Student: The target is a terminase from Eubacteriales.

Target sequence: MAGKRQPAASRWSNTPEYVELKNDMLDDLDTRGLVGRQYTDKVQEYMNLWCWLKMLNEDVVTRGVYVEYSNGATQKGTTDNKSLTIATRVSAQMLNIWTALGFREQATSSRPQTGGEDDEL

Starting nanobody sequence: EVQLVESGGGVVQPGGSLRLSCAASGTTFSAYSMYWYRQAAGIERELIAAIDFVDLIDYVDSVKGRFTISRDNSENTMYLQMNSLRAEDTGLYYCARAAAVPVVKPGPSAASSWGQGTLVTVSS

Predicted structure:
């Protein structure tokens, strides 16, 4: 039994950005009547991935898109920063959760509205 | 309350350049994805550039290579550098905040926070 402790919060957890985004998502779900653990757990999963993507981006900014291996037991030279690969998978999962929570963007430019309605003529 | 204020529009000759700015208050840009739209007279708004909350960027084909979106999170400001301007770029330019999705093509009604727009006119 590893001293398991849950992973420490990332440096992005509980930041003003984190709190703002999490509350926006929870408030939107609440206005739609989507309440309960299955929704709040999905929001928390999304927020965890959001933190990871922030940290992966920081790594790419710090180390660049290519990193060098030296002393590897195998070949040396440059290779892609693994954070880019992981970021792609994290980003895809975030979109899946976003869509599952019904935050889908409209494909068209407008919602039904009054412009020219009422017609009656 | 979220407010977005665009600036930097003006009149410019074909081939010229402009830099638009979008300053925000009441929100933190680094939490969200941000968009630039434009609207020519008689046409619906068109998404032209997007930058997400980790600075992944996408453009519509008609502006690729000419326009550059960027964001300064410490100043809570987004920019659109427009080079090699053409008459067809004339229109009202809006910035918009999305609800923190990875870069996606939202419709105008999905952008619940945006500014008043800044006019860009490309003519001689």
């Amino acid at each position: 039994m590893a001293g398991k402790r849950q992973p420490a919060a990332s440096r992005w957890s509980n930041t003003p950005e984190y709190v703002e985004l999490k509350n926006d998502m929870l408030d939107d779900l609440d206005t739609r009547g989507l309440v309960g653990r299955q929704y709040t757990d999905k929001v928390q999963e999304y927020m965890n991935l959001w933190c990871w993507l922030k940290m992966l981006n920081e790594d790419v900014v710090t180390r660049g898109v290519y990193v060098e291996y030296s002393n590897g037991a195998t070949q040396k030279g440059t290779t892609d920063n693994k954070s880019l690969t992981i970021a792609t998978r994290v980003s895809a999962q975030m979109l899946n959760i976003w869509t599952a929570l019904g935050f889908r963007e409209q494909a068209t430019s407008s919602r039904p509205q009054t412009g020219g309605e009422d017609d009656e003529l | 309350e979220v407010q977005l204020v665009e600036s930097g529009g003006g009149v410019v000759q074909p081939g010229g350049s402009l830099r638009l700015s979008c300053a925000a208050s009441g929100t933190t840009f680094s939490a969200y994805s941000m968009y630039w739209y434009r609207q020519a007279a008689g046409i619906e708004r068109e998404l032209i550039a997007a930058i997400d909350f980790v600075d992944l960027i996408d453009y519509v084909d008609s502006v690729k290579g000419r326009f550059t979106i960027s964001r300064d999170n410490s100043e809570n400001t987004m920019y659109l550098q427009m080079n090699s301007l053409r008459a067809e770029d004339t229109g009202l330019y809006y910035c918009a905040r999305a609800a923190a999705v990875p870069v996606v093509k939202p419709g105008p009604s999905a952008a619940s926070s945006w500014g008043q727009g800044t006019l860009v006119t490309v003519s001689s």

All structures and binding effects here are computed, not measured.

With residues numbered sequentially along each chain, what does p.Thr27Phe do to the nanobody?

Tutor: Predicted binding is reduced. Thr27, in the binder's CDR1 loop, hydrogen-bonds to the target's Glu20, and the mutant has no reliable binding pose. Phenylalanine has no hydroxyl to offer a carboxylate, which may account for the loss. The starting design remains the incumbent, the best so far.

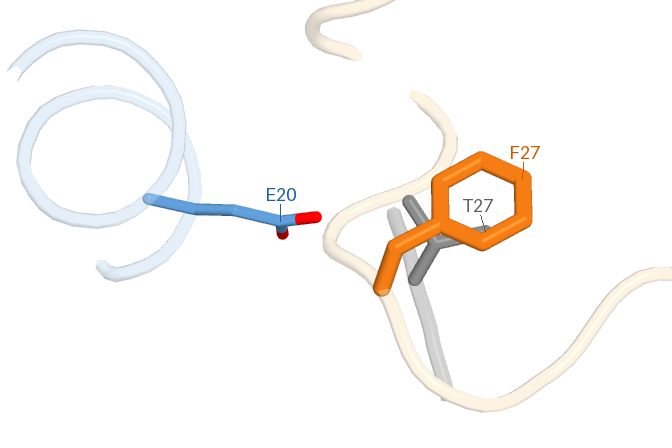
The p.Thr27Phe mutant is laid onto the earlier pose near target Glu20, with the old side chain gray, the new one orange and target residues blue. Throughout, dashed lines are the polar contacts of just the one model drawn; the text goes by what most predictions agree on, which may be fewer bonds.

Student: What about p.Ser30Asp, in the same loop?

Tutor: The predicted effect is negative. Ser30 hydrogen-bonds to target Glu17 and, through its backbone, to target Lys54. The aspartate version cannot be placed with confidence, but a reasonable inference is that its negative charge is repelled by Glu17. Serine stays.

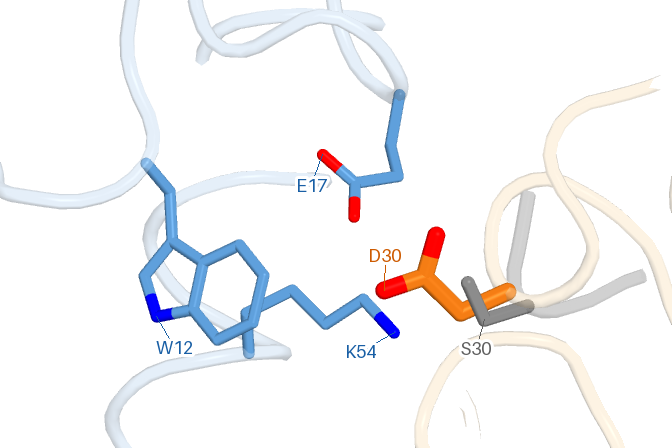
The p.Ser30Asp replacement is shown with target Trp12, Glu17 and Lys54.

Student: How does p.Ala100Val fare in CDR3?

Tutor: This mutant is expected to be a weaker binder. Ala100 only grazes the target's Leu21, Tyr46 and Trp98, and with valine no dependable arrangement emerges. Light contact need not mean spare room: a side chain that branches next to the backbone may be the wrong shape for this spot.

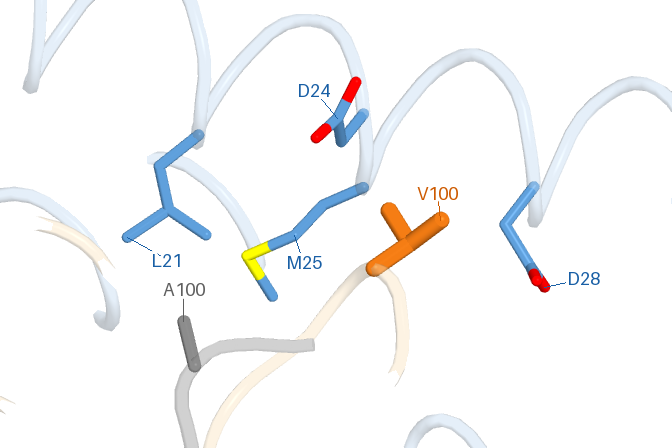
The p.Ala100Val mutant is overlaid on the earlier pose beside target Leu21, Asp24, Met25 and Asp28.

Student: And p.Val54Asn in CDR2?

Tutor: It reduces predicted binding. Val54 rests against Leu53, Lys54 and Asn57 on a target helix, whereas the mutant's position is uncertain. Even lysine and asparagine have carbon atoms to pack against, so this patch probably suits a compact nonpolar group better than a polar amide.

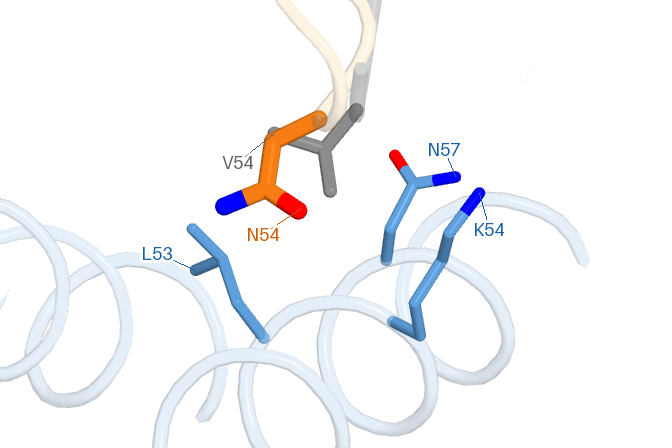
Target Leu53, Lys54 and Asn57 surround p.Val54Asn, superimposed on the earlier pose.

Student: What happens with p.Val101Trp?

Tutor: A weaker binder is predicted. Val101 in CDR3 lies against target Trp98, and the tryptophan mutant yields no trustworthy complex. Both side chains are hydrophobic, so the likelier difficulty is fitting a large indole ring where a small valine sits.

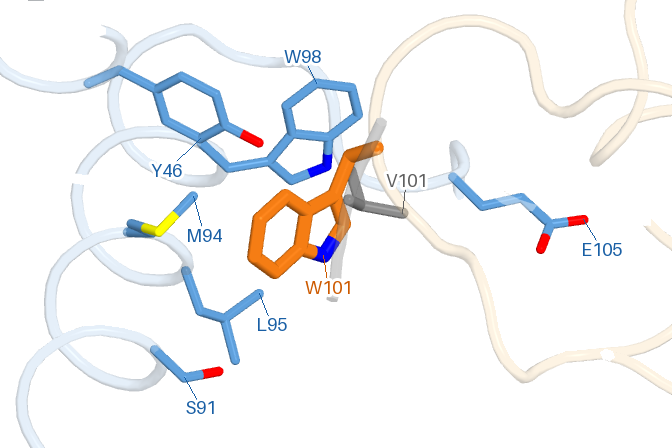
The p.Val101Trp replacement appears with target Tyr46, Ser91, Met94, Leu95, Trp98 and Glu105.

Student: The replacement p.Phe53Tyr adds a hydroxyl to a CDR2 ring. What is its effect?

Tutor: Negative, according to the prediction. Phe53 nestles among the target's Trp50, Leu53 and Met94, while its backbone hydrogen-bonds to target Lys54. How the tyrosine version would sit is unresolved. Burying a hydroxyl in such greasy surroundings could strip it of water without supplying a new partner.

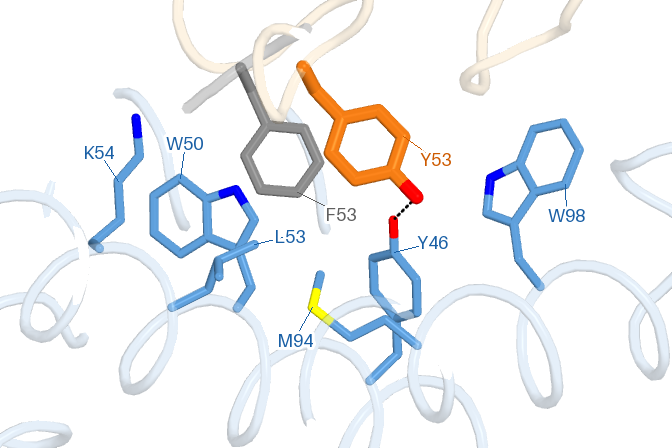
The p.Phe53Tyr replacement is drawn among target Tyr46, Trp50, Leu53, Lys54, Met94 and Trp98.

Student: What does p.Arg97His do?

Tutor: Predicted binding falls. Arg97 in CDR3 forms salt bridges with the target's Glu20 and Asp24, and the mutant has no convincing fit. Histidine is shorter and mostly uncharged at neutral pH, so it presumably lacks both the reach and the charge for this acidic patch.

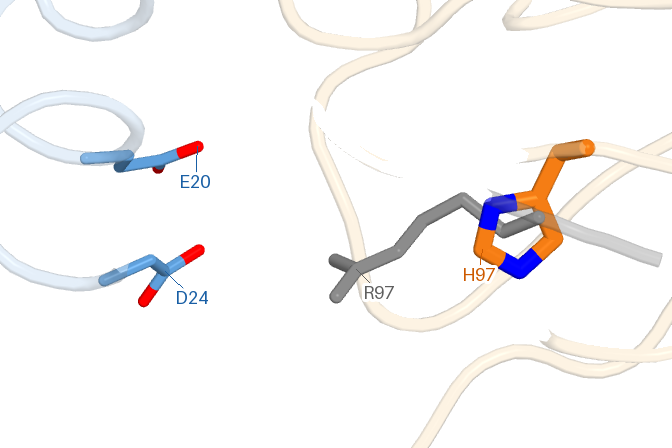
Target Glu20 and Asp24 are shown beside p.Arg97His.

Student: Back in CDR2, how about p.Val54Asp?

Tutor: It is expected to bind more weakly than the incumbent, which is still the starting design. Valine's packing against target Leu53, Lys54 and Asn57 gives way to an uncertain pose. One might imagine aspartate pairing with that lysine, but, as with asparagine, losing a snug nonpolar contact seems to matter more.

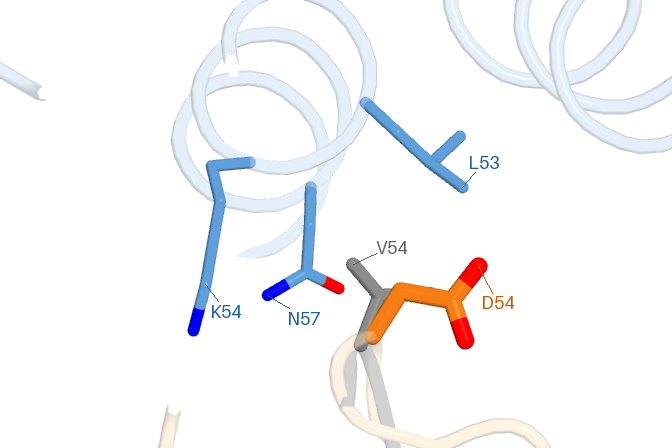
The p.Val54Asp mutant is placed on the earlier pose with target Leu53, Lys54 and Asn57.

Student: What comes of p.Ala99Val?

Tutor: Predicted binding is improved. Ala99 in CDR3 makes no consistent contact, while valine reaches the target's Met25, Trp98 and Phe103. Its extra methyl groups appear to fill a hydrophobic space that alanine leaves open. The pose also shifts, and binder Pro102 now meets target Ser91. This mutant becomes the incumbent.

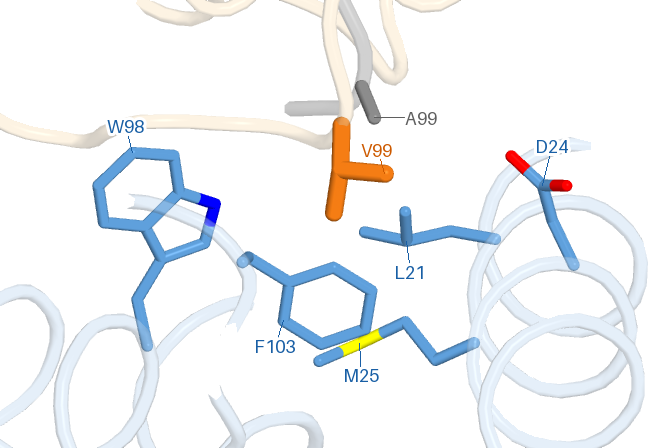
The p.Ala99Val replacement is shown with target Leu21, Asp24, Met25, Trp98 and Phe103.

Student: With Val99 in place, what does p.Tyr32Leu do?

Tutor: The predicted effect is strongly negative. Tyr32 in CDR1 lies across target Glu20, Leu21 and Asp24 and hydrogen-bonds to Asp24. With leucine, the binder has no well-defined placement. Leucine keeps some hydrophobic character but gives up the flat ring and the hydroxyl, and this site may need both.

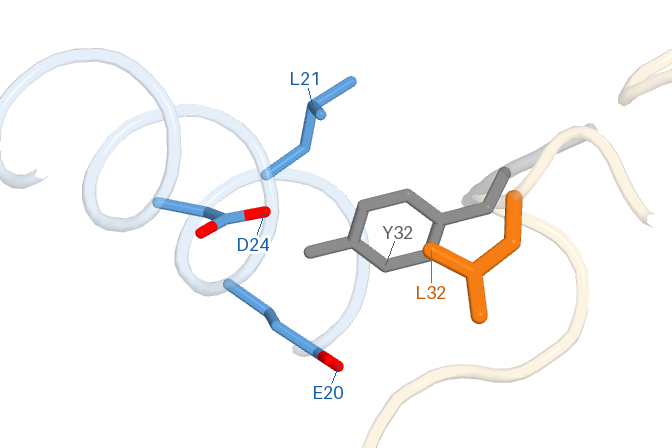
The p.Tyr32Leu mutant is laid over the earlier pose near target Glu20, Leu21 and Asp24.

Student: And p.Tyr32Ile at the same position?

Tutor: That is expected to be a much weaker binder too. No reliable pose replaces the tyrosine's packing and its hydrogen bond to target Asp24. Moving the branch point does not help, which suggests that the problem is what both aliphatic residues lack. Tyr32 is kept.

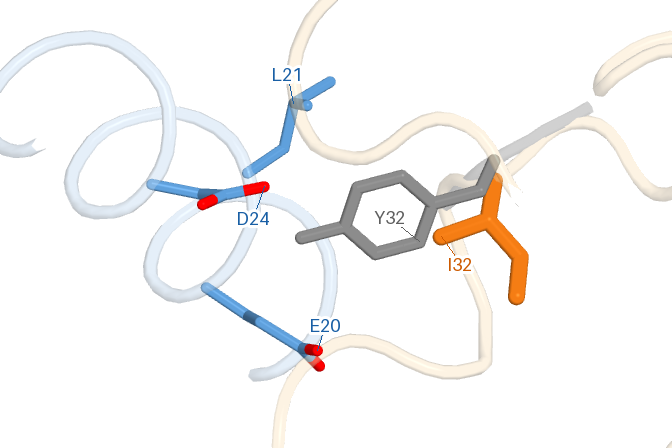
Target Glu20, Leu21 and Asp24 frame p.Tyr32Ile, overlaid on the earlier pose.

Student: How does p.Ala100Pro compare with the incumbent?

Tutor: Its predicted effect is positive. Like alanine in the incumbent, proline touches target Leu21 and makes a backbone hydrogen bond to target Tyr46. The gains lie elsewhere: the binder's Val99 backbone bonds to target Trp98, its Ala110 meets target Phe103, and its Trp114 meets target Arg111. Proline's ring restricts the backbone and may hold CDR3 in a useful shape, as valine here perhaps could not, although that mutant also lacked Val99. Pro100 is carried forward.

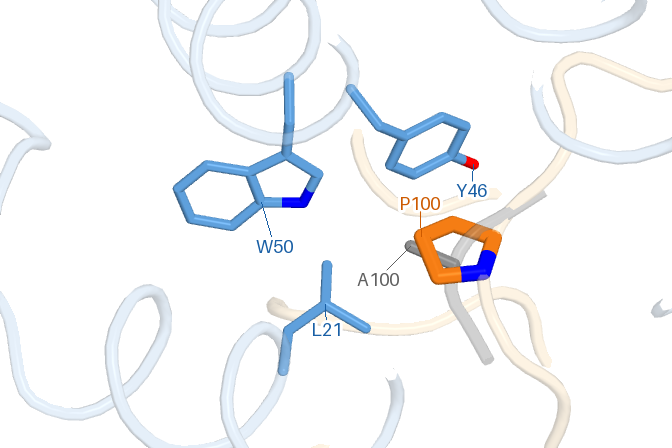
The p.Ala100Pro replacement appears beside target Leu21, Tyr46 and Trp50.

Student: What is the outcome for p.Val54Trp?

Tutor: Predicted binding is greatly reduced. Valine fits against target Leu53, Lys54 and Asn57, but the tryptophan mutant cannot be positioned reliably. Taken with asparagine and aspartate, this suggests that the position needs a side chain that is small as well as nonpolar.

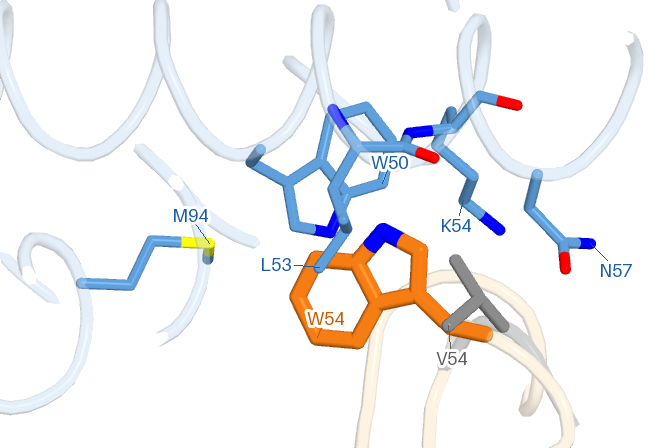
The p.Val54Trp mutant is superimposed on the earlier pose with target Trp50, Leu53, Lys54, Asn57 and Met94.

Student: What about p.Thr28Ile in CDR1?

Tutor: It is expected to be a stronger binder. Thr28 contacts target Glu17 and hydrogen-bonds to target Glu20 through both side chain and backbone. Isoleucine gives up the side-chain bond, keeps the rest and adds packing against target Pro16. The pose shifts, and binder Tyr32 gains a hydrogen bond to Glu20. The added nonpolar contact and that new bond plausibly outweigh the lost hydroxyl. Ile28 joins the incumbent.

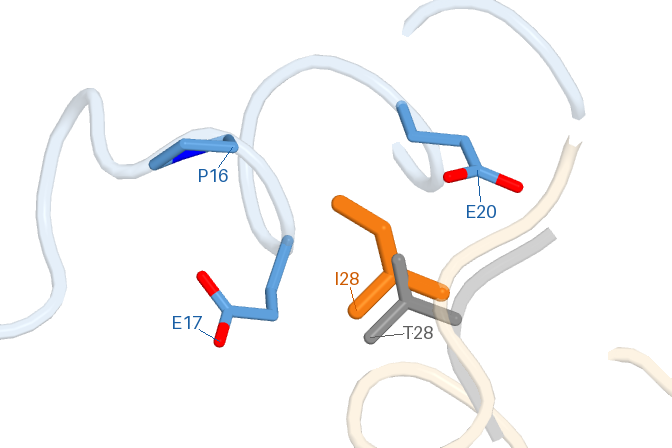
Target Pro16, Glu17 and Glu20 are drawn around p.Thr28Ile.

Student: Further along that loop, how does p.Ala31Tyr do?

Tutor: Predicted binding drops sharply. Ala31 sits against target Glu17, with its backbone hydrogen-bonded to target Trp50, and the mutant has no credible pose. Where the backbone comes so close to the target, there is probably too little room for an aromatic ring. Alanine stays.

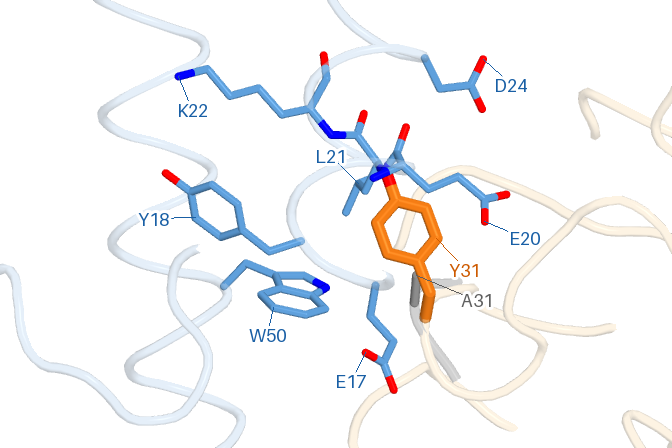
The p.Ala31Tyr mutant is set on the earlier pose among target residues including Glu17, Tyr18, Leu21 and Trp50.

Student: What does p.Ala111Met do in CDR3?

Tutor: It improves predicted binding. The binder's Ala111 has no stable contact, and methionine only brushes target Gln106, so its own contacts hardly explain the result. Elsewhere, binder Pro106 settles against target Trp98, while binder Ser109 gains a hydrogen bond to the backbone of target Arg104 and a backbone-to-backbone bond with Gln106. The benefit may be indirect, through the shape of the loop. Met111 is retained.

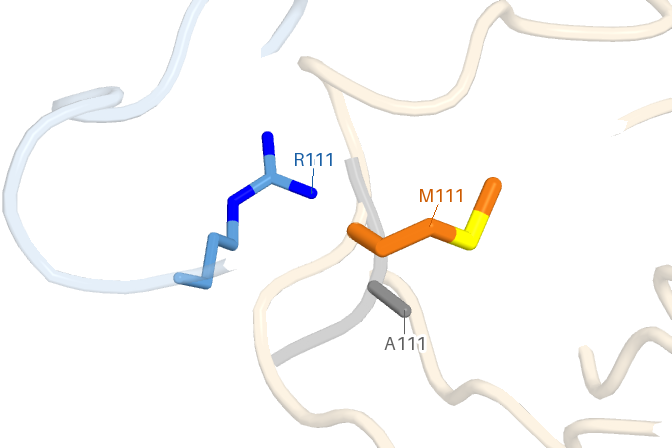
The binder's p.Ala111Met replacement is shown with the target's Arg111.

Student: And p.Val101Arg?

Tutor: The predicted effect is negative. Arginine preserves valine's contacts with target Leu95 and Trp98, but brings a positive charge close to target Arg104. The binder also loses the packing of Val104 against Leu95 and of Pro106 against Trp98, along with Ser109's bond to the Arg104 backbone. Repulsion may contribute, and since tryptophan is also unfavorable here, bulk may disturb the loop as well. The incumbent keeps Val101.

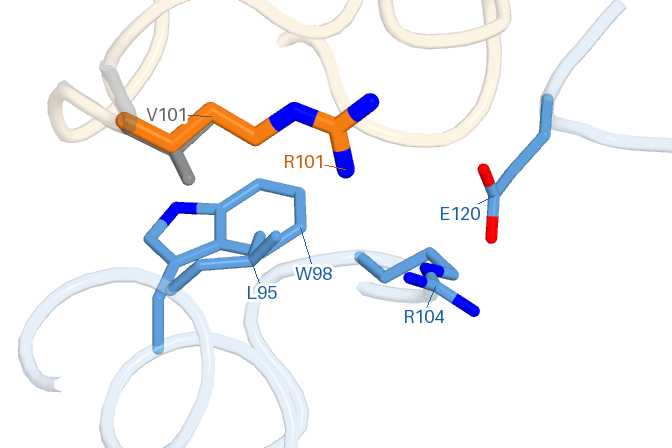
The p.Val101Arg replacement is drawn with target Leu95, Trp98, Arg104 and Glu120.

Student: How does p.Pro106Leu turn out?

Tutor: Predicted binding is essentially unchanged. Leucine leans on target Trp98 as proline does. Binder Val99 loses contact with target Leu21, and binder Val104 with target Leu95, without an evident net cost. Either nonpolar side chain seems acceptable here, and the incumbent stays as it is.

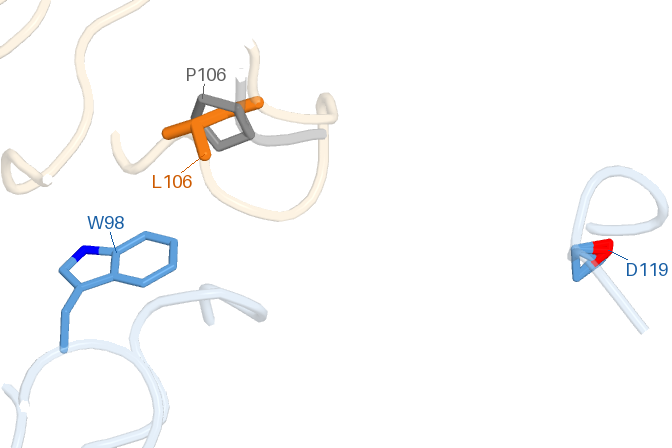
Target Trp98 and Asp119 appear alongside p.Pro106Leu.

Student: Which design is best overall?

Tutor: The one carrying p.Thr28Ile/p.Ala99Val/p.Ala100Pro/p.Ala111Met. It is expected to be a much stronger binder than the starting nanobody, and its interface is modelled with confidence.

Final sequence: EVQLVESGGGVVQPGGSLRLSCAASGTIFSAYSMYWYRQAAGIERELIAAIDFVDLIDYVDSVKGRFTISRDNSENTMYLQMNSLRAEDTGLYYCARAVPVPVVKPGPSAMSSWGQGTLVTVSS

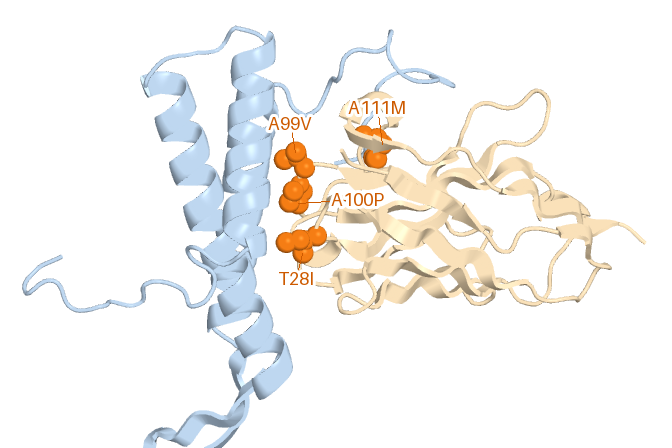
The whole final complex is shown with the target pale blue, the binder pale orange and the side chains that differ from the start as orange spheres.

Student: So what does this target want from a binder?

Tutor: The predictions favor polar partners for its acidic helix, which bears Glu17, Glu20 and Asp24. On the binder, that means small hydrogen-bond donors at Thr27 and Ser30, a ring with a hydroxyl at Tyr32, and a long, positively charged side chain at Arg97. Beside the target's Pro16, nonpolar Ile28 is preferred to threonine.

For the target's hydrophobic surface, they favor closely fitted nonpolar groups. Binder Phe53 covers target Trp50, Leu53 and Met94, with binder Val54 alongside. Binder Val99 fits among target Leu21, Met25, Trp98 and Phe103, and binder Val101 meets target Leu95 and Trp98. Pro100 and Met111 are favored in CDR3, possibly for the way they arrange their neighbors, while position 106 accepts proline or leucine.

The changes they disfavor in the binder are large side chains at 27, 31, 54 and 101, added polarity at 53 and 54, aliphatic residues at 32, histidine at 97 and, at least in the starting design, valine at 100. They also argue against placing a charge near its like, as with aspartate at 30 beside target Glu17 or arginine at 101 beside target Arg104.